Mutating a nanobody against a Dabb family protein

An aspartate on a helix of the target, a Dabb family protein, stands out at this binding site: it is an acidic residue with proline, leucine, valine and isoleucine for company. All structures and effects on binding described here are computed rather than measured, and they may be mistaken.

Target sequence: MFHHIMRFSLQDGLTVAERDEVCRQIRSLVDLPMVISSSVCQDLGNPANGFSHTAIVLFEGSADYLSYLTDPDHAVIIDFVIPRWKKAMFCDASDEFDPTLYDRIRKTISEMASTPKIIEHIAAITA

Starting nanobody: QVQLQESGGGLVQAGGSLRLSCAASGNIFKTTPMGWYRQAPGKEREFVAAIGSRGITIYADSVKGRFTISRDNAKNTVYLQMNSLKPEDTAVYYCASYNGDYWGQGTQVTVSS

Folding the sequences together gives this model.
């Protein structure tokens, strides 16, 4: 099992409908063949950390997650979602305990189909 | 070689509807997300809508609820149904692969008040 966990807050000035659409698009990641489940919930961590939502995307294993990172339909979704995030934290976890996995993930992120602006924004909003 | 050809543009009164089509040649259409973009005179090209190879859809906020993107993989064609058209929708509309590698030549849409 590979758990892709994201804590985030949304940009100021989004309407209720725009916020709902961000959440709907994240949940729609379940329609990708390598995704087991995709959920978006209220973040119940310390409010001082500035997160409002937690998303969890579940995969059978790390190979599925690497395939997801470079999937063209994933790129369409994150190009919509990521610009609407204000702050984010990623917490990925794998039951494989593979010491090479972190570096392979970092390399695969550099190969994502998303535009360079999106990749730069992810870096800017991440703690 | 992939080629994209838009059709269905024209002159329409405000509140009216148009349906744009984009026919693709080549075999990569079924695996590639596709998009519609538009450019008004003197403005930068802007995103309108995208459709994933598996049917996911994304819309610019300015068109959401009025425009519908769809695809017919048997015909290698992407459509943009445009309803409740406004004068600010006036632009050249381009079909493109989402990664930006392939672009159509554009079709003019003019919405009169």
């Amino acid at each position: 099992m590979f758990h892709h966990i994201m804590r985030f807050s949304l940009q100021d000035g989004l309407t209720v409908a725009e916020r709902d659409e961000v959440c709907r698009q994240i949940r729609s990641l379940v329609d990708l063949p390598m995704v087991i489940s995709s959920s978006v919930c209220q973040d119940l961590g310390n409010p001082a950390n500035g997160f409002s939502h937690t998303a969890i995307v579940l995969f059978e294993g790390s190979a599925d997650y690497l395939s997801y990172l470079t999937d063209p339909d994933h790129a369409v979704i994150i190009d919509f979602v990521i610009p609407r995030w204000k702050k984010a934290m990623f917490c990925d976890a794998s039951d494989e305990f593979d010491p090479t996995l972190y570096d392979r993930i970092r390399k695969t992120i550099s190969e994502m189909a998303s535009t360079p602006k999106i990749i730069e924004h992810i870096a800017a909003i991440t703690a | 070689q992939v080629q994209l050809q838009e059709s269905g543009g024209g002159l329409v009164q405000a509140g009216g509807s148009l349906r744009l089509s984009c026919a693709a040649s080549g075999n990569i259409f079924k695996t590639t997300p596709m998009g519609w973009y538009r450019q008004a005179p003197g403005k930068e090209r802007e995103f309108v809508a995208a459709i994933g190879s598996r049917g996911i859809t994304i819309y610019a906020d300015s068109v959401k609820g009025r425009f519908t993107i769809s695809r017919d993989n048997a015909k290698n064609t992407v459509y943009l149904q445009m309803n409740s058209l406004k004068p600010e929708d006036t632009a050249v509309y381009y079909c493109a692969s989402y990664n930006g590698d392939y672009w159509g030549q554009g079709t003019q849409v003019t919405v009169s008040s």

Numbering runs sequentially along each chain and follows no antibody scheme. The aspartate is target Asp73, which hydrogen-bonds with Ser53 and Arg54 in the binder's CDR2 loop. Nearby, target Val76 meets binder Pro33, Ile58 and Tyr98. Each step mutates the parent sequence, meaning the best design so far, and is compared with it.

Step 1. Mutating tyrosine 98 to arginine in CDR3 is predicted to diminish binding sharply. The tyrosine lies against target Val76 and Asp79 and hydrogen-bonds to the latter. Arginine could in principle pair with that aspartate, but no reliable complex emerges, which suggests that charge cannot substitute for the ring.

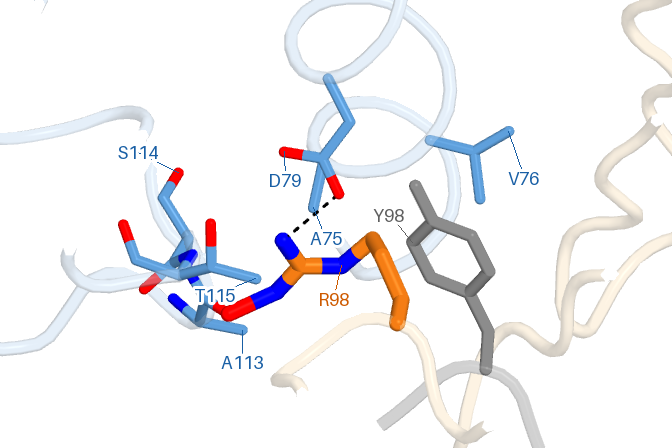
Tyrosine 98 (gray) to arginine (orange), with target residues in blue, including Ala75, Val76 and Asp79. These views use one predicted model apiece and draw its polar contacts as dashes; the text follows the consensus of the predictions, so the two can differ.

Step 2. Isoleucine 56 to lysine, in CDR2, underperforms badly in silico. The isoleucine rests on target Ile77, while the lysine variant cannot be placed with confidence. Putting a charge into a hydrophobic contact is the likely cost.

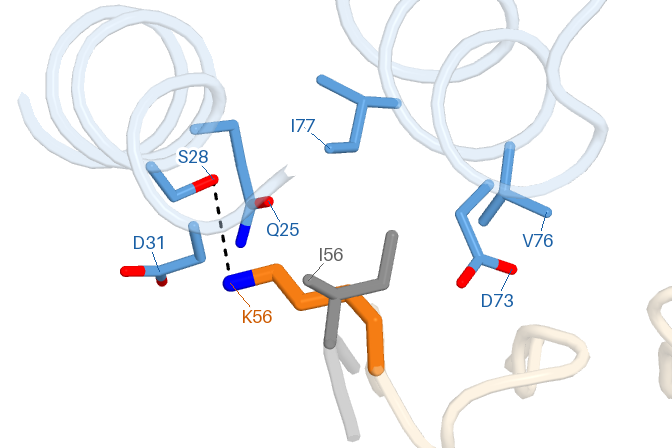
Isoleucine 56 to lysine, with target residues including Asp73, Val76 and Ile77.

Step 3. Tyrosine 98 to phenylalanine is predicted to be deleterious. The ring still meets target Val76 and Asp79, but the hydrogen bond to Asp79 goes with the hydroxyl. Since the side chains are otherwise identical, that bond appears to contribute.

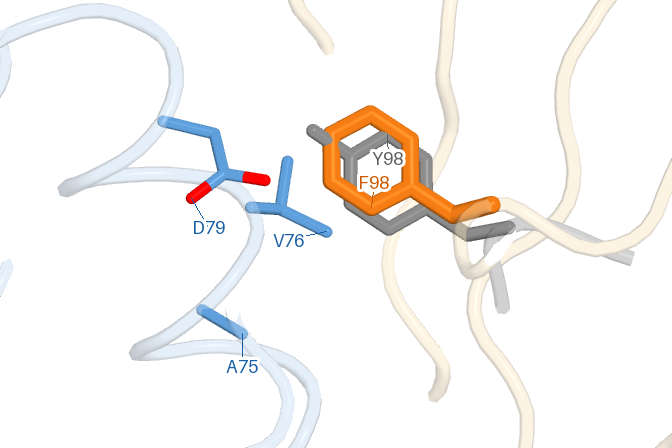
Tyrosine 98 to phenylalanine, beside target Ala75, Val76 and Asp79.

Step 4. In the binder's CDR1, proline 33 to phenylalanine is predicted to be strongly deleterious. The compact proline fits against target Pro72 and Val76. With phenylalanine there is no dependable binding mode, perhaps because the larger ring lacks room or the loop loses proline's rigidity.

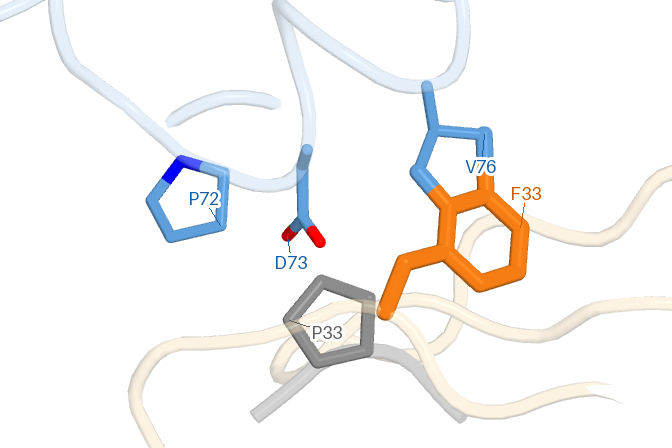
Binder proline 33 to phenylalanine, near target Pro72, Asp73 and Val76.

Step 5. Changing glycine 52 to serine in CDR2 is predicted to diminish binding. Glycine only grazes target Asp73, whereas serine presses against it. More contact need not help: the side chain may crowd the aspartate or disturb a backbone shape that glycine allows.

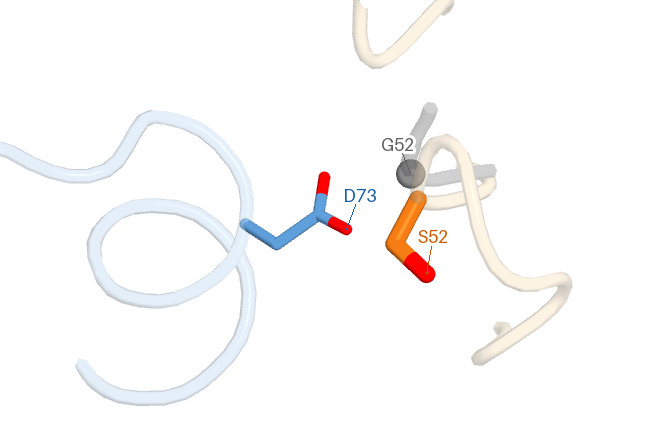
Glycine 52 to serine, next to target Asp73.

Step 6. Arginine 54 to tyrosine outperforms in silico, and this variant becomes the parent sequence. Tyrosine retains the packing against target Leu32, Pro33 and Asp73 and the backbone hydrogen bond to Asp73. The salt bridges to target Asp71 and Asp73 disappear, as does the side-chain hydrogen bond from binder Ser53 to Asp73. An aromatic ring plausibly suits the leucine and proline well enough to outweigh these losses, especially as charged groups must shed water to pair.

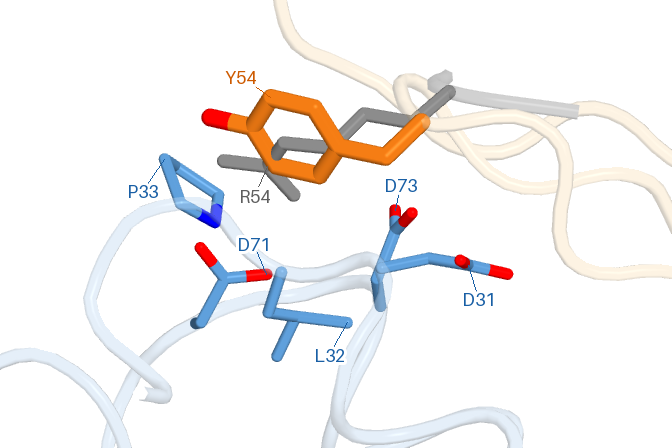
Arginine 54 to tyrosine, among target Asp31, Leu32, Pro33, Asp71 and Asp73.

Step 7. Tyrosine 98 to tryptophan is predicted to diminish binding greatly. Like tyrosine, tryptophan touches target Val76 and Asp79 and hydrogen-bonds to Asp79, so the contacts do not explain the result. Its bulk may be an awkward fit.

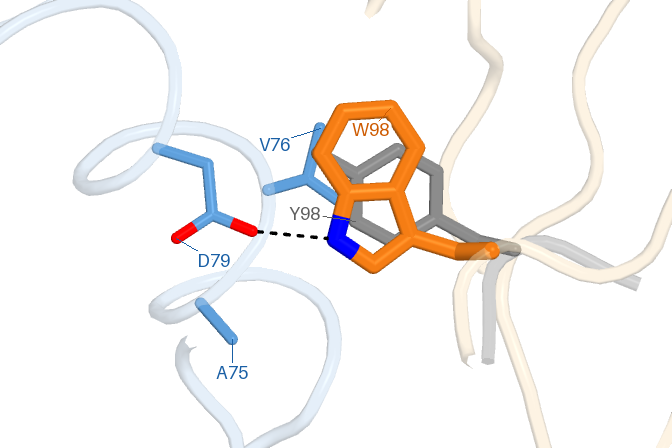
Tyrosine 98 to tryptophan, with target Ala75, Val76 and Asp79.

Step 8. With tyrosine 98 mutated to histidine, the design underperforms in silico. Histidine keeps the contact with target Val76 and the hydrogen bond to Asp79, but no longer packs against that aspartate. Elsewhere, binder Ser53 regains its side-chain bond to target Asp73, and binder Lys64 loses its packing against target Glu21. The smaller ring probably covers the helix less well.

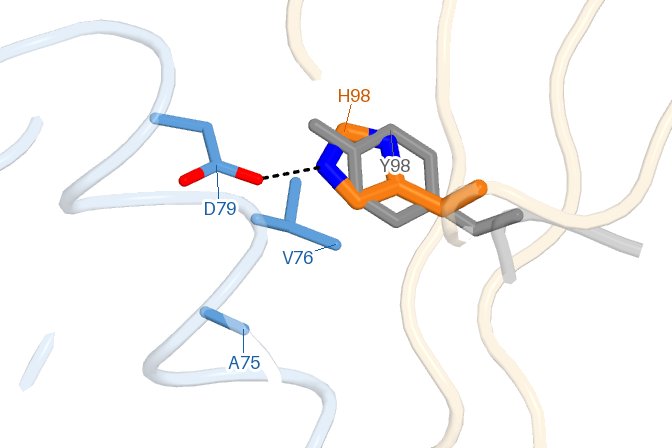
Tyrosine 98 to histidine, alongside target Ala75, Val76 and Asp79.

Step 9. Tyrosine 54 to asparagine is predicted to be deleterious. Asparagine gives up the contacts with target Leu32 and Pro33 and merely brushes Ser28 and Asp73. The nanobody shifts: its Pro33 and Ser53 gain contact with target Asp73, while its Thr57 and Ile58 lose their hold on target Gln25. The ring thus seems to help position the whole loop.

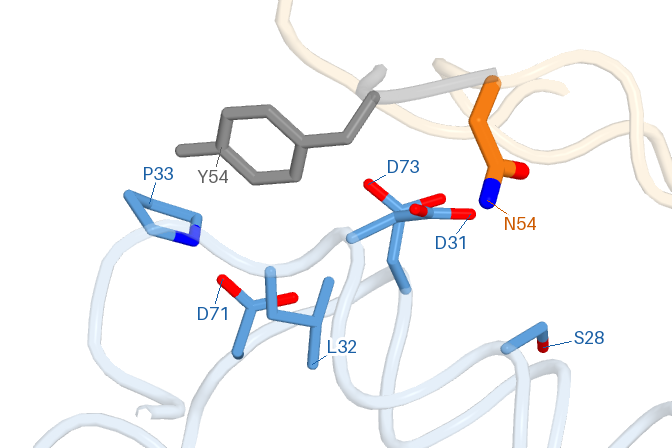
Tyrosine 54 to asparagine, with target residues including Ser28, Leu32, Pro33 and Asp73.

Step 10. In CDR2, glycine 55 to proline is predicted to diminish binding. Glycine makes glancing contact with target Asp73, and proline makes no lasting contact at all, although binder Tyr54 picks up a hydrogen bond to target Asp71. Proline's restricted backbone may strain the turn.

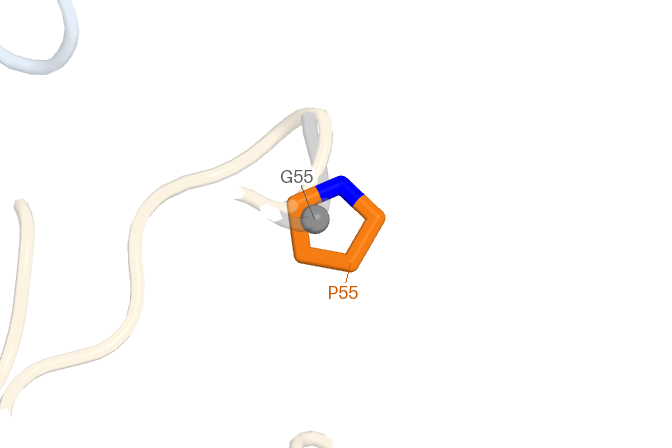
Glycine 55 to proline, with no target residue near enough to show.

Step 11. Mutating the binder's proline 33 to glutamine gives a design that underperforms severely in silico. In place of the fit against target Pro72 and Val76, there is no trustworthy bound arrangement. Taken with phenylalanine, this points to a need for proline's small, rigid shape.

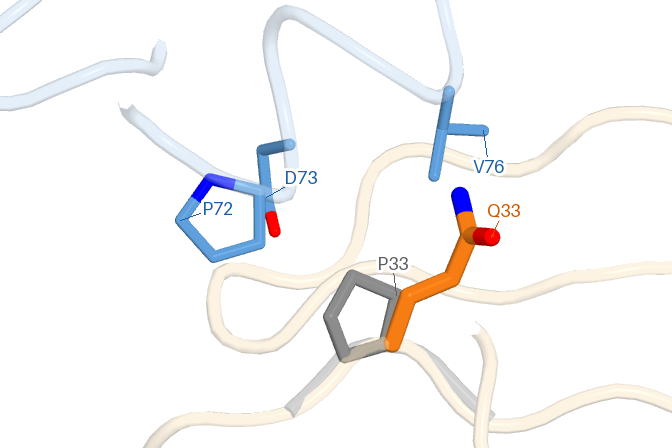
Binder proline 33 to glutamine, overlaid on the parent's pose, with target Pro72, Asp73 and Val76.

Step 12. Isoleucine 58 to valine, in CDR2, is predicted to boost binding, and it joins Tyr54 in the parent sequence. Valine, shorter by a carbon, stays against target Val76 and Phe80 but no longer reaches Gln25. It may fit the hydrophobic patch without crowding the polar glutamine, though the contacts alone do not establish this.

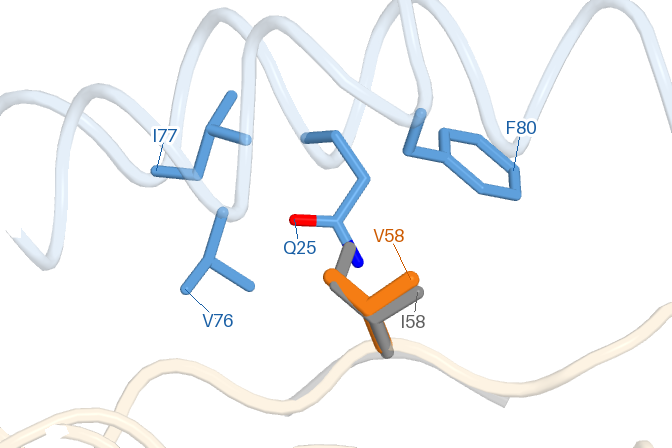
Isoleucine 58 to valine, amid target Gln25, Val76, Ile77 and Phe80.

Step 13. A strongly deleterious effect is predicted for tyrosine 98 to isoleucine. Isoleucine still touches target Val76 but loses both the packing and the hydrogen bond at Asp79. Hydrophobicity alone appears insufficient here.

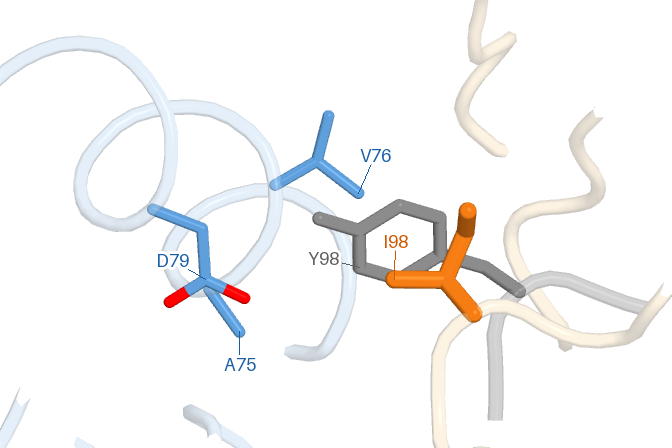
Tyrosine 98 to isoleucine, near target Ala75, Val76 and Asp79.

Step 14. Glycine 52 to histidine underperforms by a wide margin in silico. Where glycine lightly touches target Asp73, histidine leaves the nanobody without a convincing placement. The penalty is larger than serine's, as expected if there is little space for a side chain.

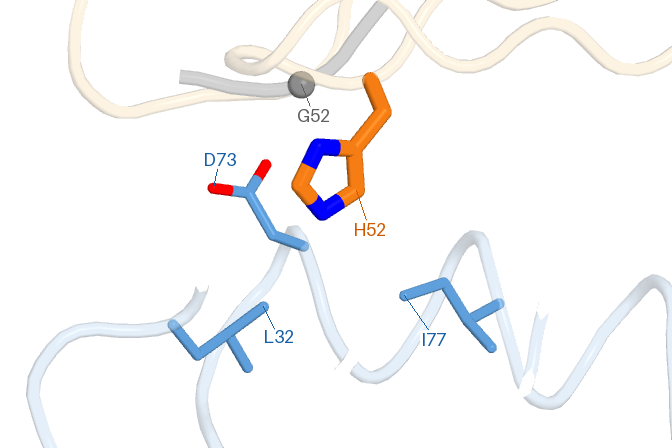
Glycine 52 to histidine, with target Leu32, Asp73 and Ile77.

Step 15. Tyrosine 54 to asparagine, now in the parent sequence carrying Val58, is predicted to diminish binding steeply. Asparagine trades the contacts with target Leu32, Pro33 and Asp73 for a hydrogen bond to Gln25, and the nanobody moves again. Binder Ile56 leaves target Asp73 and Ile77, and binder Thr57 loses its backbone bond to Gln25. New contacts, from binder Pro33 and Ser53 to target Asp73 and from binder Phe47 to target Thr115, apparently do not compensate.

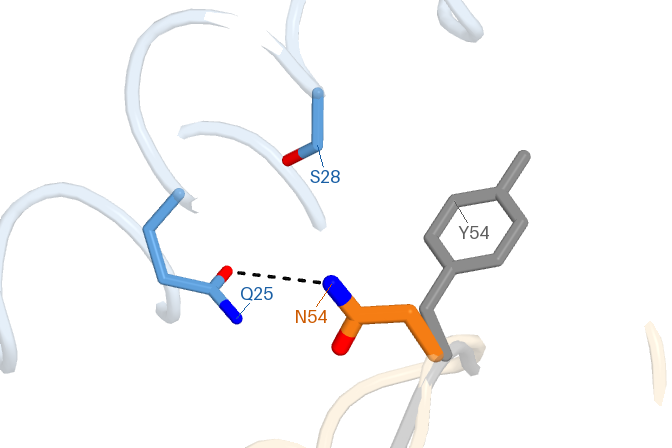
Tyrosine 54 to asparagine, with the parent overlaid on the new pose, near target Gln25 and Ser28.

Step 16. Serine 53 to tyrosine is predicted to be neutral, and the parent sequence keeps serine. Either residue makes the backbone hydrogen bond to target Asp73. Because that bond needs no particular side chain, the ring seems to be tolerated without adding anything.

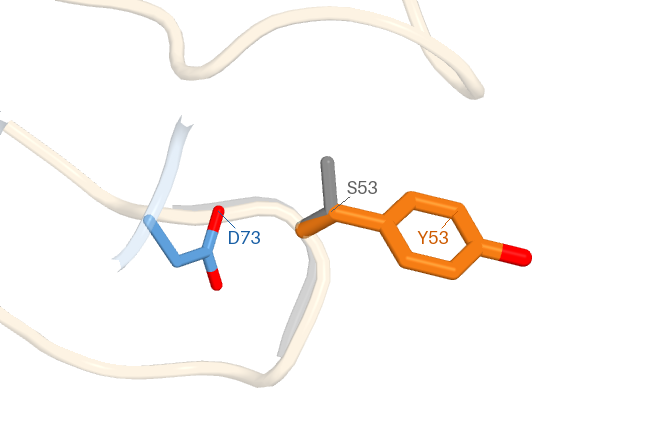
Serine 53 to tyrosine, beside target Asp73.

Step 17. Tyrosine 98 to lysine underperforms heavily in silico. Lysine touches target Val76 and forms a salt bridge with Asp79, and binder Ser53 recovers its side-chain bond to target Asp73, but the packing against Asp79 is gone. As with arginine, a flexible, positively charged chain looks a poor replacement for tyrosine.

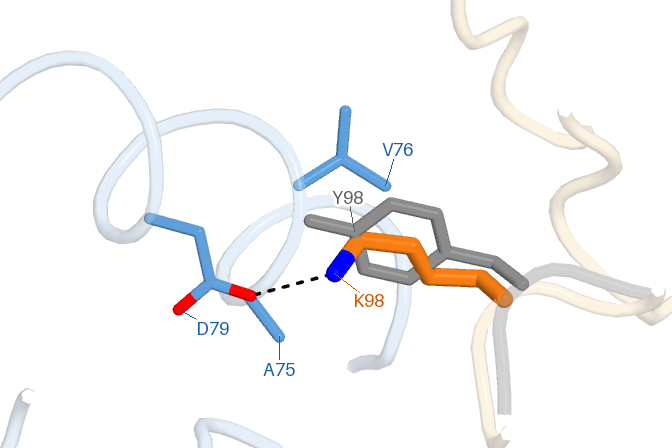
Tyrosine 98 to lysine, with target Ala75, Val76 and Asp79.

Step 18. Mutating serine 53 to aspartate is predicted to be deleterious. The backbone bond to target Asp73 survives, but the new carboxylate sits close to that residue's negative charge. Since the larger tyrosine is tolerated here, repulsion is a likelier cause than size.

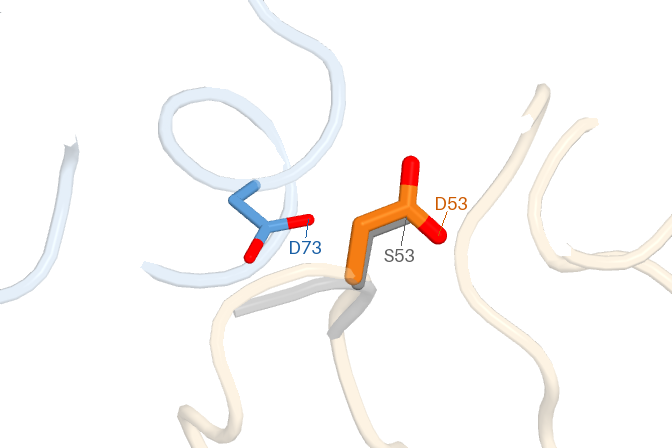
Serine 53 to aspartate, next to target Asp73.

Step 19. Tyrosine 54 to aspartate is predicted to diminish binding drastically. Tyrosine lies against target Leu32, Pro33 and Asp73, whereas the aspartate variant yields no credible complex. It probably suffers both from losing the ring and from bringing negative charge toward target Asp71 and Asp73.

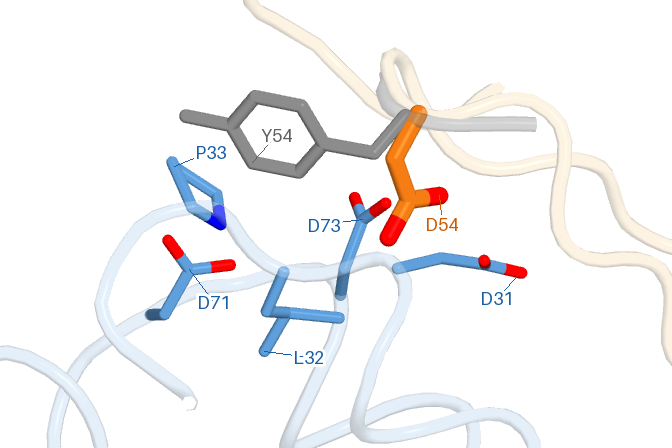
Tyrosine 54 to aspartate, overlaid on the parent's pose, with target Asp31, Leu32, Pro33, Asp71 and Asp73.

The best design overall carries arginine 54 to tyrosine and isoleucine 58 to valine. It far outperforms the starting nanobody in silico, and its interface is modelled with confidence.

Final nanobody: QVQLQESGGGLVQAGGSLRLSCAASGNIFKTTPMGWYRQAPGKEREFVAAIGSYGITVYADSVKGRFTISRDNAKNTVYLQMNSLKPEDTAVYYCASYNGDYWGQGTQVTVSS

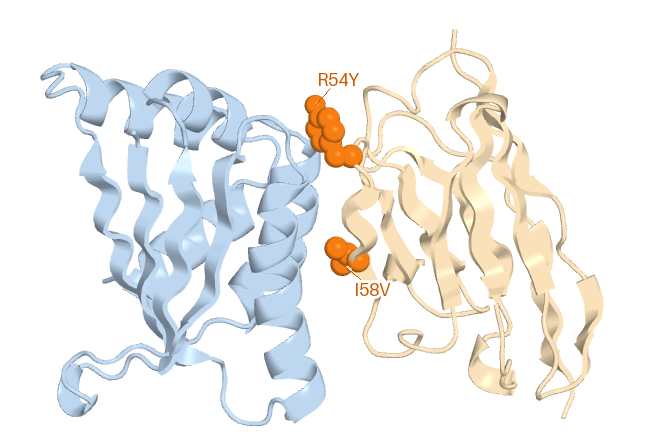
The final complex, with the target pale blue, the binder pale orange, and the mutated side chains Tyr54 and Val58 as orange spheres.

The predictions favor a binder that covers the hydrophobic surface around target Val76 with compact, nonpolar side chains. Binder Pro33 fits target Pro72 and Val76, binder Ile56 covers target Asp73, Val76 and Ile77, and binder Val58 meets target Val76 and Phe80. Tyrosine is the preferred residue among those tried at binder positions 54 and 98. At 54 it lies against target Leu32 and Pro33, and at 98 it combines packing against target Val76 and Asp79 with a hydrogen bond to that aspartate.

Backbone hydrogen bonds tie binder Ser53 and Tyr54 to target Asp73, and binder Thr57 to target Gln25, with position 53 accepting either serine or tyrosine. The binder's framework residues Asp61 and Lys64 add salt bridges to target Arg84 and Glu21 respectively, although no mutation tests their worth.

The predictions disfavor replacing the binder's Gly52, Gly55 or Pro33, placing acidic residues at 53 or 54, and shrinking 54 to a small polar side chain. They also disfavor positive charge at 56 or 98. For all the acidic residues at this site, the modelled preference is for close fit and well-placed hydrogen bonds over added charge.